Designing a minibinder against a Hymenobacter STAS/SEC14 protein

Our target is a STAS/SEC14 domain-containing protein from Hymenobacter, possibly just one domain of it, with this sequence: MSPLLPDRETVFFRNAAGSVIFHSAGYVELAWRSSRIELGELQAFYEQALKLLQSTGSGRILSVHGQRQPLSTAAQQWLTGDWIPRAIRQAGFRHCAIVEGQDPVHRLSTQGVVSSAPTTVEFRRFPHRADAETWLTSQRAK

Its site combines strands, a loop and part of a helix, with aromatic rings lying among polar and charged side chains. We begin with this 81-residue minibinder: NKISKKVRKIWIKIVEKALKEGKFSNEEDKRIAKFLDAYAKNVENVEDAIDVVKDLLEKSDSEELKKLLKKVLKELEKQLQ

Modelled complex:
Amino acid sequence: MSPLLPDRETVFFRNAAGSVIFHSAGYVELAWRSSRIELGELQAFYEQALKLLQSTGSGRILSVHGQRQPLSTAAQQWLTGDWIPRAIRQAGFRHCAIVEGQDPVHRLSTQGVVSSAPTTVEFRRFPHRADAETWLTSQRAK
Amino acid sequence: NKISKKVRKIWIKIVEKALKEGKFSNEEDKRIAKFLDAYAKNVENVEDAIDVVKDLLEKSDSEELKKLLKKVLKELEKQLQ
């Protein structure tokens, strides 16, 4: 087995916001693009993420921020007040590994979501993808 | 080329039967089967579906998963012929 070769990943959904990626190891990856994201496109992206998360039953998300633009206040409020609670209830969402974006303003908007989200989900932030994946795959499903 | 309603229905039946029979030897292969079920309900383009199924088949070592993927691929390819 080659731990550095993602042999069993595939794209579930793609739009202007990025790609929702299935990982057979038991997590959903959100691979964000750098382009500006309209609220409707962001919401559509997260609804597809929810479908995949619910279908696989893993409860684990890897969110790779890269050059993602800062989240608007409306996006932060929707995530913390609507999407995350639904993902907890409907898909057993429990663990989110965040690979930090490079833009400091974006990182502040991410903190807005993390600090306001239900404590049911454990968020961990990482500078490097490998550390994030190691943490995420070491979590036991509950 | 959009996936026909007939092919989508057959794909879903094949995958759900395999999941109910429970012959997958590990959780990773079972998750791939669950992915196939969700993807069948969501994908629009038949060529995209073929590409995804072929990629998964090439990466699979499990005989049960290979059997499932080959059945799905056969039905998808029929639509193009």
């Amino acid at each position: 087995m080659s731990p550095l070769l993602p042999d069993r990943e595939t794209v579930f959904f793609r739009n202007a916001a990025g790609s929702v990626i299935f990982h057979s190891a038991g997590y959903v990856e959100l691979a964000w693009r750098s382009s500006r994201i309209e609220l409707g496109e962001l919401q559509a992206f997260y609804e597809q993420a929810l479908k995949l998360l619910q279908s696989t039953g893993s409860g684990r998300i890897l969110s790779v921020h890269g050059q993602r633009q800062p989240l608007s206040t409306a996006a932060q409020q929707w995530l913390t007040g609507d999407w995350i609670p639904r993902a907890i209830r409907q898909a057993g969402f429990r663990h989110c590994a965040i690979v930090e974006g490079q833009d400091p303003v974006h990182r502040l908007s991410t903190q807005g979501v993390v600090s306001s989200a239900p404590t049911t989900v454990e968020f961990r932030r990482f500078p490097h993808r490998a550390d994030a994946e190691t943490w995420l795959t070491s979590q036991r499903a509950k | 080329n959009k996936i026909s309603k007939k092919v989508r229905k057959i794909w879903i039946k094949i995958v759900e039967k395999a999941l109910k029979e429970g012959k997958f030897s590990n959780e990773e292969d079972k998750r791939i089967a669950k992915f196939l079920d969700a993807y069948a309900k969501n994908v629009e383009n038949v060529e995209d579906a073929i590409d995804v199924v072929k990629d998964l088949l090439e990466k699979s070592d499990s005989e049960e998963l290979k059997k499932l993927l080959k059945k799905v691929l056969k039905e998808l390819e029929k639509q193009l012929q």

The binder's second helix sets Phe35, Ala38 and Asn42 against target Phe12, and Arg31 and Ile32 against target Phe22, while Glu28 and Asp29 form salt bridges with target Arg8. Its third helix adds contacts through Val52 and Lys59. Every structure and binding outcome here comes from computation rather than experiment. Each design is compared with the parent, the best design so far.

Would Glu28Ala with Asn42Met strengthen how the binder grips the target? Prediction: yes, it strengthens binding. Ala28 still touches target Ser24 but gives up glutamate's hydrogen bond there, and both salt bridges to target Arg8 disappear. Met42 trades a hydrogen bond with target Gln48 for packing that extends from target Phe12 to Phe13, and binder Leu56 meets target Thr10. Added nonpolar contact may outweigh the polar losses, though neither substitution can be credited alone. Both pass into the new parent.

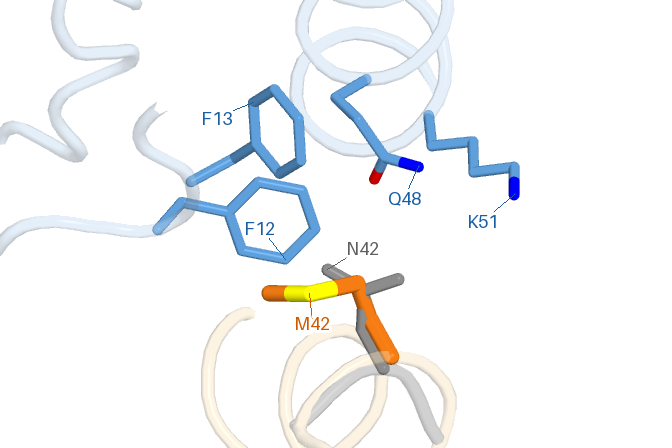
Asn42Met, with the old side chain in gray, the new one in orange, and target Phe12, Phe13, Gln48 and Lys51 in blue. Only one of the repeated predictions is pictured each time, with dashes for its possible hydrogen bonds; the text counts only contacts that most of the models share.

Is the design with Asn26Leu and Tyr39Leu expected to keep, gain or lose binding? Prediction: likely to lose a great deal. In the parent, loop residue Asn26 has no steady partner on the target, while Tyr39 rests on target Phe12. The new design cannot be placed reliably, so contacts cannot tell us which leucine is responsible.

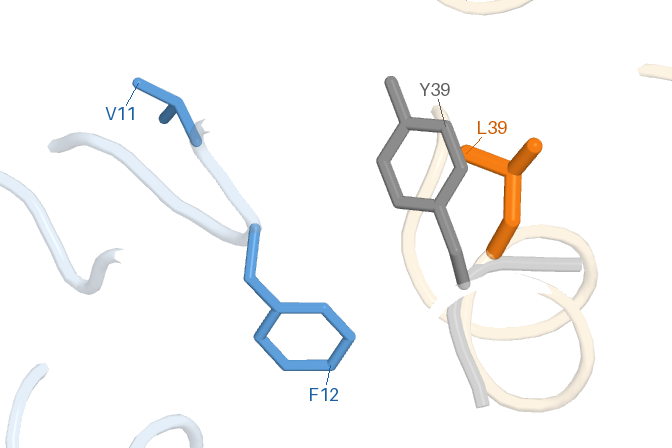
Tyr39Leu, laid onto the parent's pose, beside target Val11 and Phe12.

Is Arg31Lys with Ile32Met worth pursuing? Prediction: no, it binds far worse. Arg31 lies against target Phe22 and Gly26 and hydrogen-bonds to the backbone of target Ser24, while Ile32 fits among target Arg8, Phe22 and Ser24. Their replacements yield no convincing bound arrangement. Charge is preserved at one position and hydrophobicity at the other, so shape or hydrogen-bond geometry probably matters.

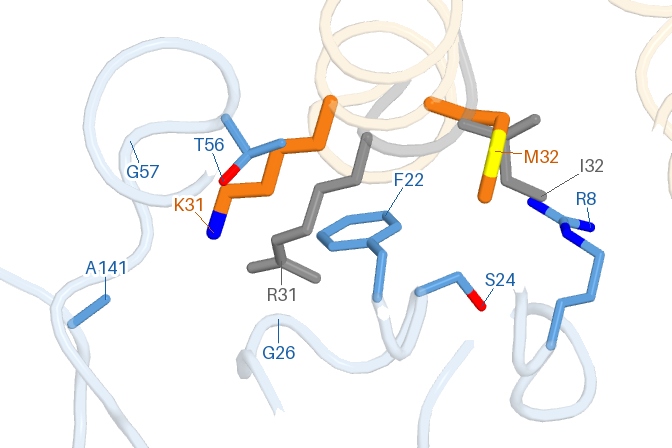
Arg31Lys and Ile32Met near target Arg8, Phe22, Ser24 and Gly26.

Would Arg31Tyr with Met42Asn tighten the grip? Prediction: no, it weakens it. Tyr31 spreads onto target Ala25, Thr56 and Ser58 but lacks the bond to the Ser24 backbone. Asn42 recovers its bond with target Gln48 and leaves Phe13. Elsewhere, the backbone of binder Lys34 bonds to target Ser55, while binder Ile32, Tyr39 and Leu56 all lose packing. Either substitution could contribute to the decline.

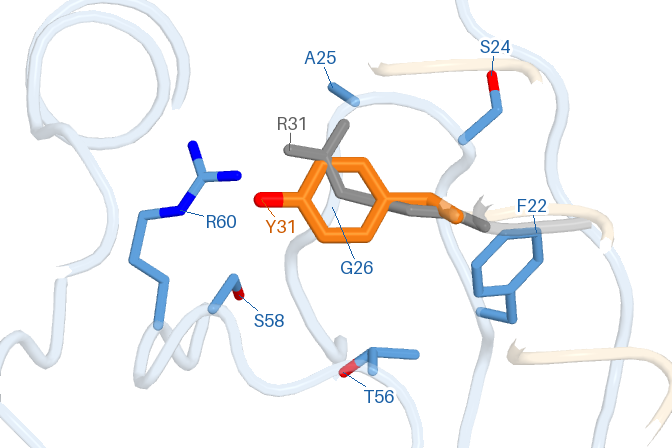
Arg31Tyr among target Phe22, Ser24, Ala25, Thr56 and Ser58.

Should we expect Tyr39Arg to keep, gain or lose binding? Prediction: likely to lose it. Tyrosine leans on target Phe12, whereas arginine hydrogen-bonds to that residue's backbone without the packing. The new bond apparently does not repay the lost contact.

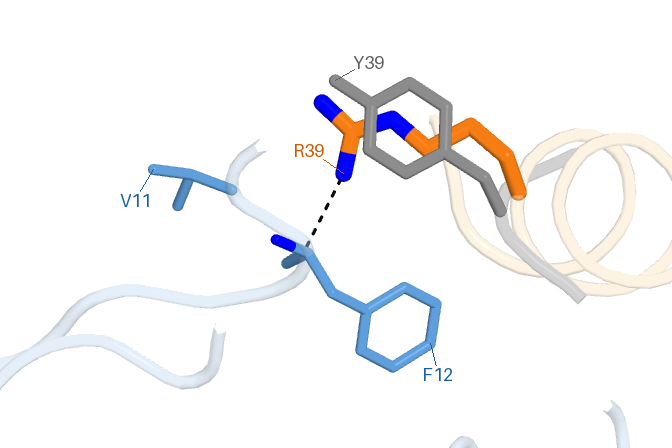
Tyr39Arg beside target Val11 and Phe12.

Is Arg31Tyr on its own worth pursuing? Prediction: no, it binds far worse. The ring again touches more of the target, and removes a positive charge near target Arg60. Yet the bond to target Ser24 goes, binder Ile32 leaves target Arg8, and binder Leu56 leaves target Thr10. Arginine may help seat the binder by holding that loop. The earlier pairing with Met42Asn suffers less, which cautions us against assuming that Met42 always helps.

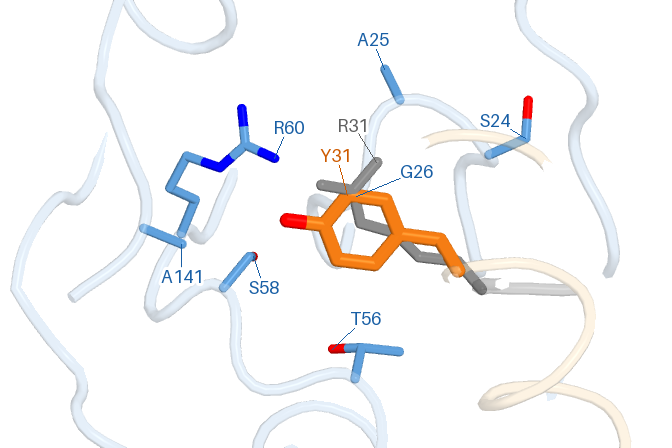
Arg31Tyr with target Ser24, Gly26, Thr56, Ser58 and Arg60.

Would Arg31Leu with Val52Gln strengthen the binder's hold? Prediction: no, it weakens it greatly. Leu31 touches target Phe22 and Thr56, but its side chain cannot hydrogen-bond to target Ser24. On the third helix, Gln52 replaces valine's packing against target Thr10 with hydrogen bonds to Thr10 and the Val11 backbone. Losing arginine is a plausible cause, though glutamine's effect is not isolated.

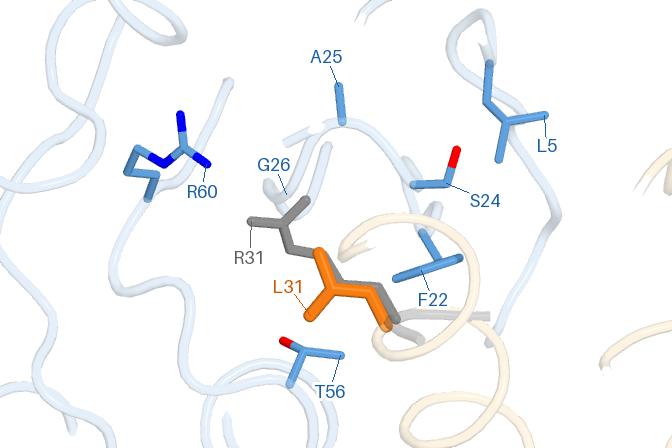
Arg31Leu near target Phe22, Ser24, Gly26 and Thr56.

What do we expect of Tyr39Lys: binding kept, gained or lost? Prediction: likely gained. Lysine preserves tyrosine's contact with target Phe12 and adds a hydrogen bond to its backbone. A flexible hydrocarbon stem ending in an amine seems to do both jobs, where tyrosine and arginine each do one. Binder Lys59 also gains a bond to the backbone of target Glu9, while binder Val52 eases away from target Thr10. Lys39 joins Ala28 and Met42 in the parent.

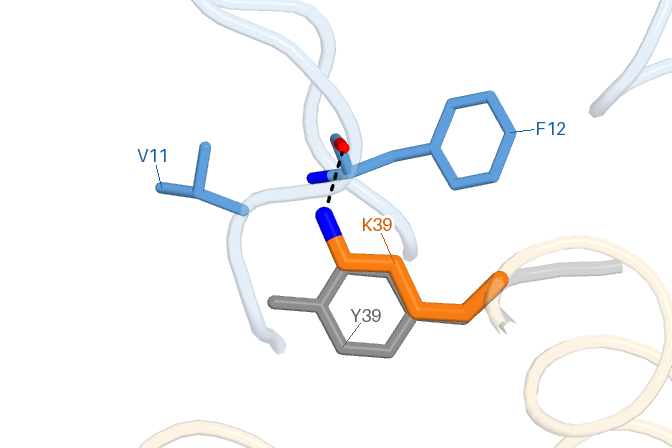
Tyr39Lys beside target Val11 and Phe12.

Is Ala38Val worth taking further? Prediction: no, it binds much worse. Alanine sits against target Phe12, and valine also reaches target Lys51 and Ser55, but binder Met42 loses target Phe13. The branched side chain may prop the helix away from its preferred seat, and valine is also less suited to helices than alanine.

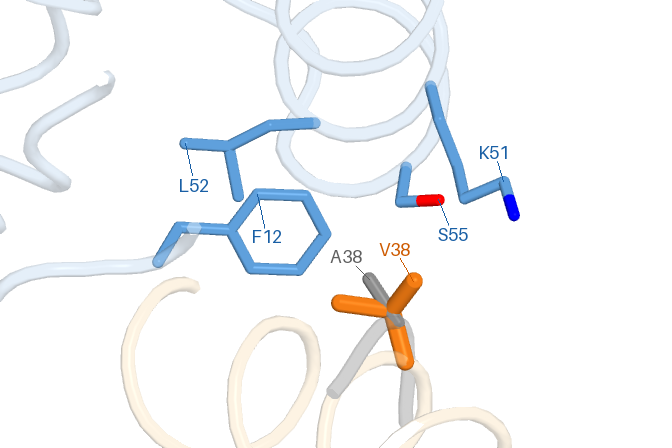
Ala38Val among target Phe12, Lys51, Leu52 and Ser55.

Would Ala38Pro improve the grip? Prediction: no, it weakens it sharply. In place of alanine's fit against target Phe12, we have no trustworthy complex to inspect. Proline lacks the backbone hydrogen that a helix uses for bonding, so it may distort the main binding helix.

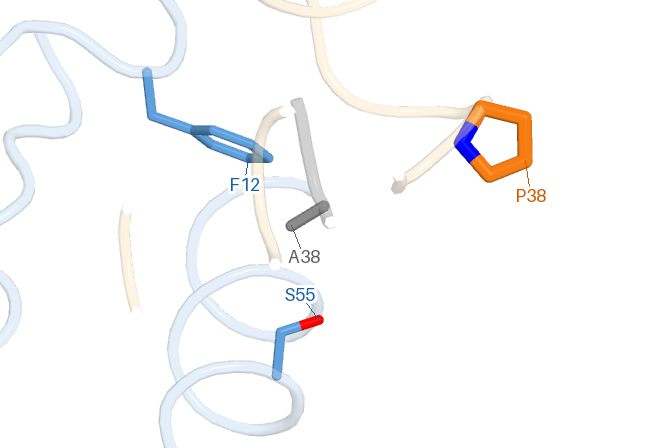
Ala38Pro, laid onto the parent's pose, with target Phe12 and Ser55.

Is Phe35Leu with Ala38Glu likely to keep, gain or lose binding? Prediction: a large loss is likely. The parent's Phe35 spans target Thr10, Phe12 and Phe22, with Ala38 also on Phe12, but this design finds no dependable placement. Removing an aromatic ring or putting a charge beside the hydrophobic patch could each be costly.

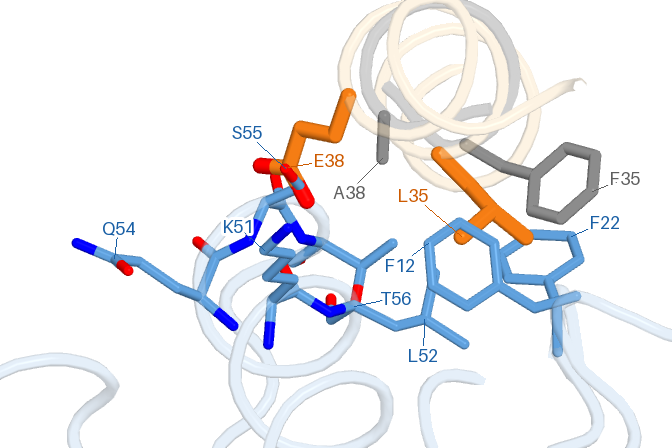
Phe35Leu and Ala38Glu, laid onto the parent's pose, near target Phe12, Phe22, Leu52 and Ser55.

Is Ala38Pro with Lys39Tyr worth pursuing? Prediction: no, it binds far worse. This time proline is placed, touching target Ser55 as well as Phe12. Tyr39 only grazes target Val11 and Phe12, without lysine's backbone bond, and binder Lys59 loses its bond to target Glu9. The outcome agrees with the separate comparisons at each position.

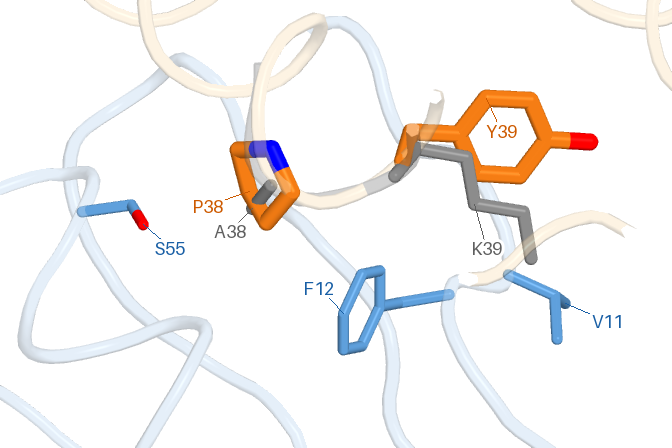
Ala38Pro and Lys39Tyr with target Val11, Phe12 and Ser55.

Would Arg31Tyr with Met42Ser strengthen binding? Prediction: no, it weakens it greatly. Tyr31 touches target Ser24 but lacks arginine's hydrogen bond there. Small, polar Ser42 hardly reaches the target, where methionine covers Phe12 and Phe13. Binder Asp61 also loses a salt bridge with target Arg8. Since Arg31Tyr is damaging alone, serine's share remains uncertain.

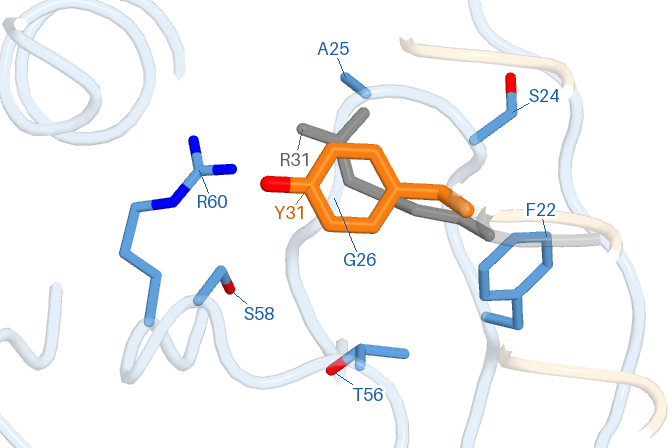
Arg31Tyr beside target Phe22, Ser24, Ala25, Gly26 and Thr56.

Should Ala28Arg with Arg31Tyr keep, gain or lose binding? Prediction: likely to lose much of it. Arg28 reaches beyond target Ser24 to touch Leu5 and hydrogen-bond to the Pro6 backbone, but brings its positive charge close to target Arg8. Tyr31 again lacks the bond to target Ser24. Repulsion may add to tyrosine's cost, though this pair cannot establish that.

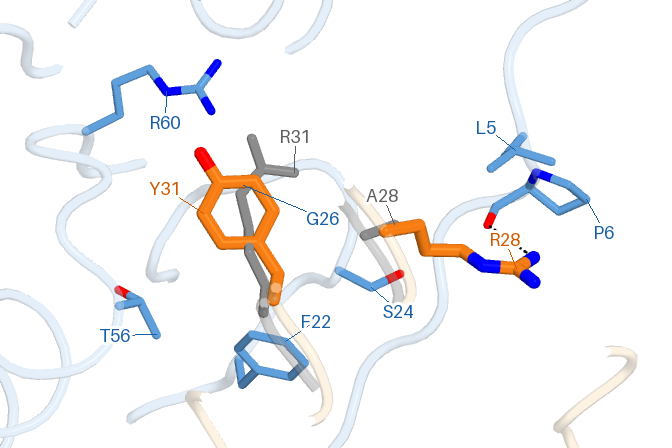
Ala28Arg and Arg31Tyr near target Leu5, Pro6, Phe22 and Ser24.

Does Phe35Tyr with Ala38Leu merit pursuing? Prediction: no, it binds worse. Tyr35 keeps phenylalanine's contacts and adds target Leu52, while Leu38 extends from target Phe12 to Lys51, Leu52 and Ser55. However, binder Lys39 loses its bond to the target backbone and Met42 loses target Phe13. Extra bulk seems to win contacts at its neighbors' expense.

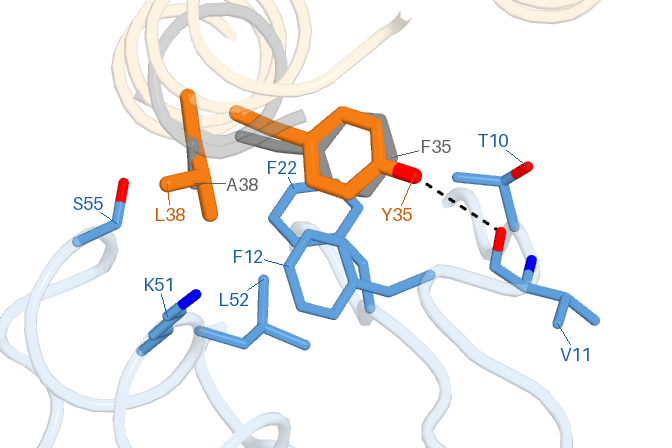
Phe35Tyr and Ala38Leu among target Thr10, Phe12, Phe22, Lys51, Leu52 and Ser55.

Would Ala28Asn with Ala38Ile give a firmer grip? Prediction: no, a far weaker one. Asn28 adds contact with target Leu5 and Ile38 with target Ser55, but binder Lys34, Lys39 and Met42 lose their packing against target Thr56, Phe12 and Phe13, respectively. The resemblance to Ala38Val points toward isoleucine, without clearing asparagine.

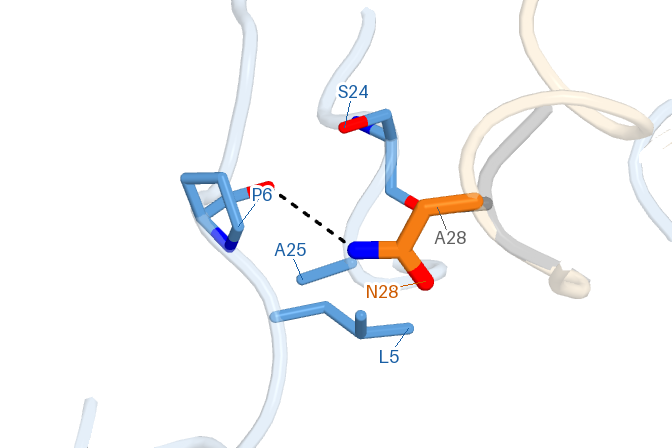
Ala28Asn beside target Leu5, Pro6, Ser24 and Ala25.

Is Ile32Thr with Val52Thr expected to keep, gain or lose binding? Prediction: likely to gain it. Thr32 stays against target Phe22 and exchanges isoleucine's packing on target Arg8 and Ser24 for a hydrogen bond to Arg8. That arginine also gains a bond to the backbone of binder Ala28 and a salt bridge with Asp29, while losing its bonds to binder Lys59 and Asp61. Binder position 52 only brushes target Thr10 and Val11, before and after. Threonine's hydroxyl and methyl groups may suit position 32, between a charge and a ring, but neither substitution is tested alone. Both are kept.

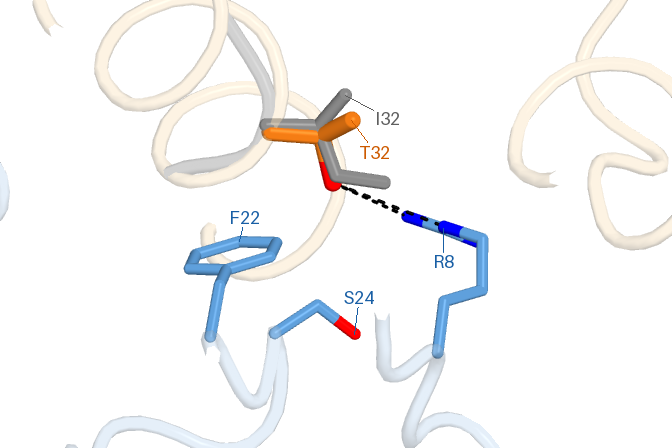
Ile32Thr with target Arg8, Phe22 and Ser24.

This last design is the best overall. It carries Glu28Ala, Ile32Thr, Tyr39Lys, Asn42Met and Val52Thr, and is predicted to bind far better than the starting design, with a confidently modelled interface. Its sequence is: NKISKKVRKIWIKIVEKALKEGKFSNEADKRTAKFLDAKAKMVENVEDAIDTVKDLLEKSDSEELKKLLKKVLKELEKQLQ

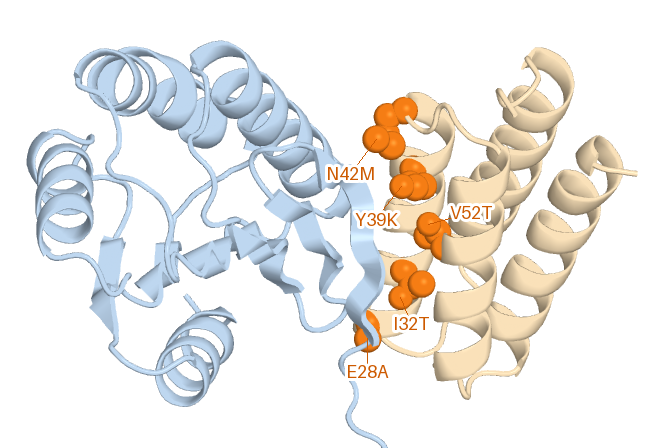
The whole final complex, with the target in pale blue, the binder in pale orange and the side chains that differ from the start as orange spheres.

What, then, does this target want from a binder? The predictions favor a helix laid across target Phe12 and Phe22, with binder Phe35 spanning both rings and a small alanine at position 38. They favor lysine at 39, which both touches target Phe12 and bonds to its backbone, and arginine at 31, which lies against target Phe22 and bonds to the Ser24 backbone.

With less certainty, because these substitutions arrive in pairs, they favor a long nonpolar methionine at 42 reaching target Phe13, and a small Ala28 and polar Thr32 joining Asp29 around target Arg8. The binder's third helix lends support through Asp55 and Leu56 at target Thr10, and Lys59 at target Arg8 and Glu9.

The predictions disfavor replacing binder Arg31, putting proline or bulkier side chains at 38, and settling for packing alone or a hydrogen bond alone at 39. A side chain that touches more of this target often comes with weaker predicted binding when its neighbors lose their own contacts.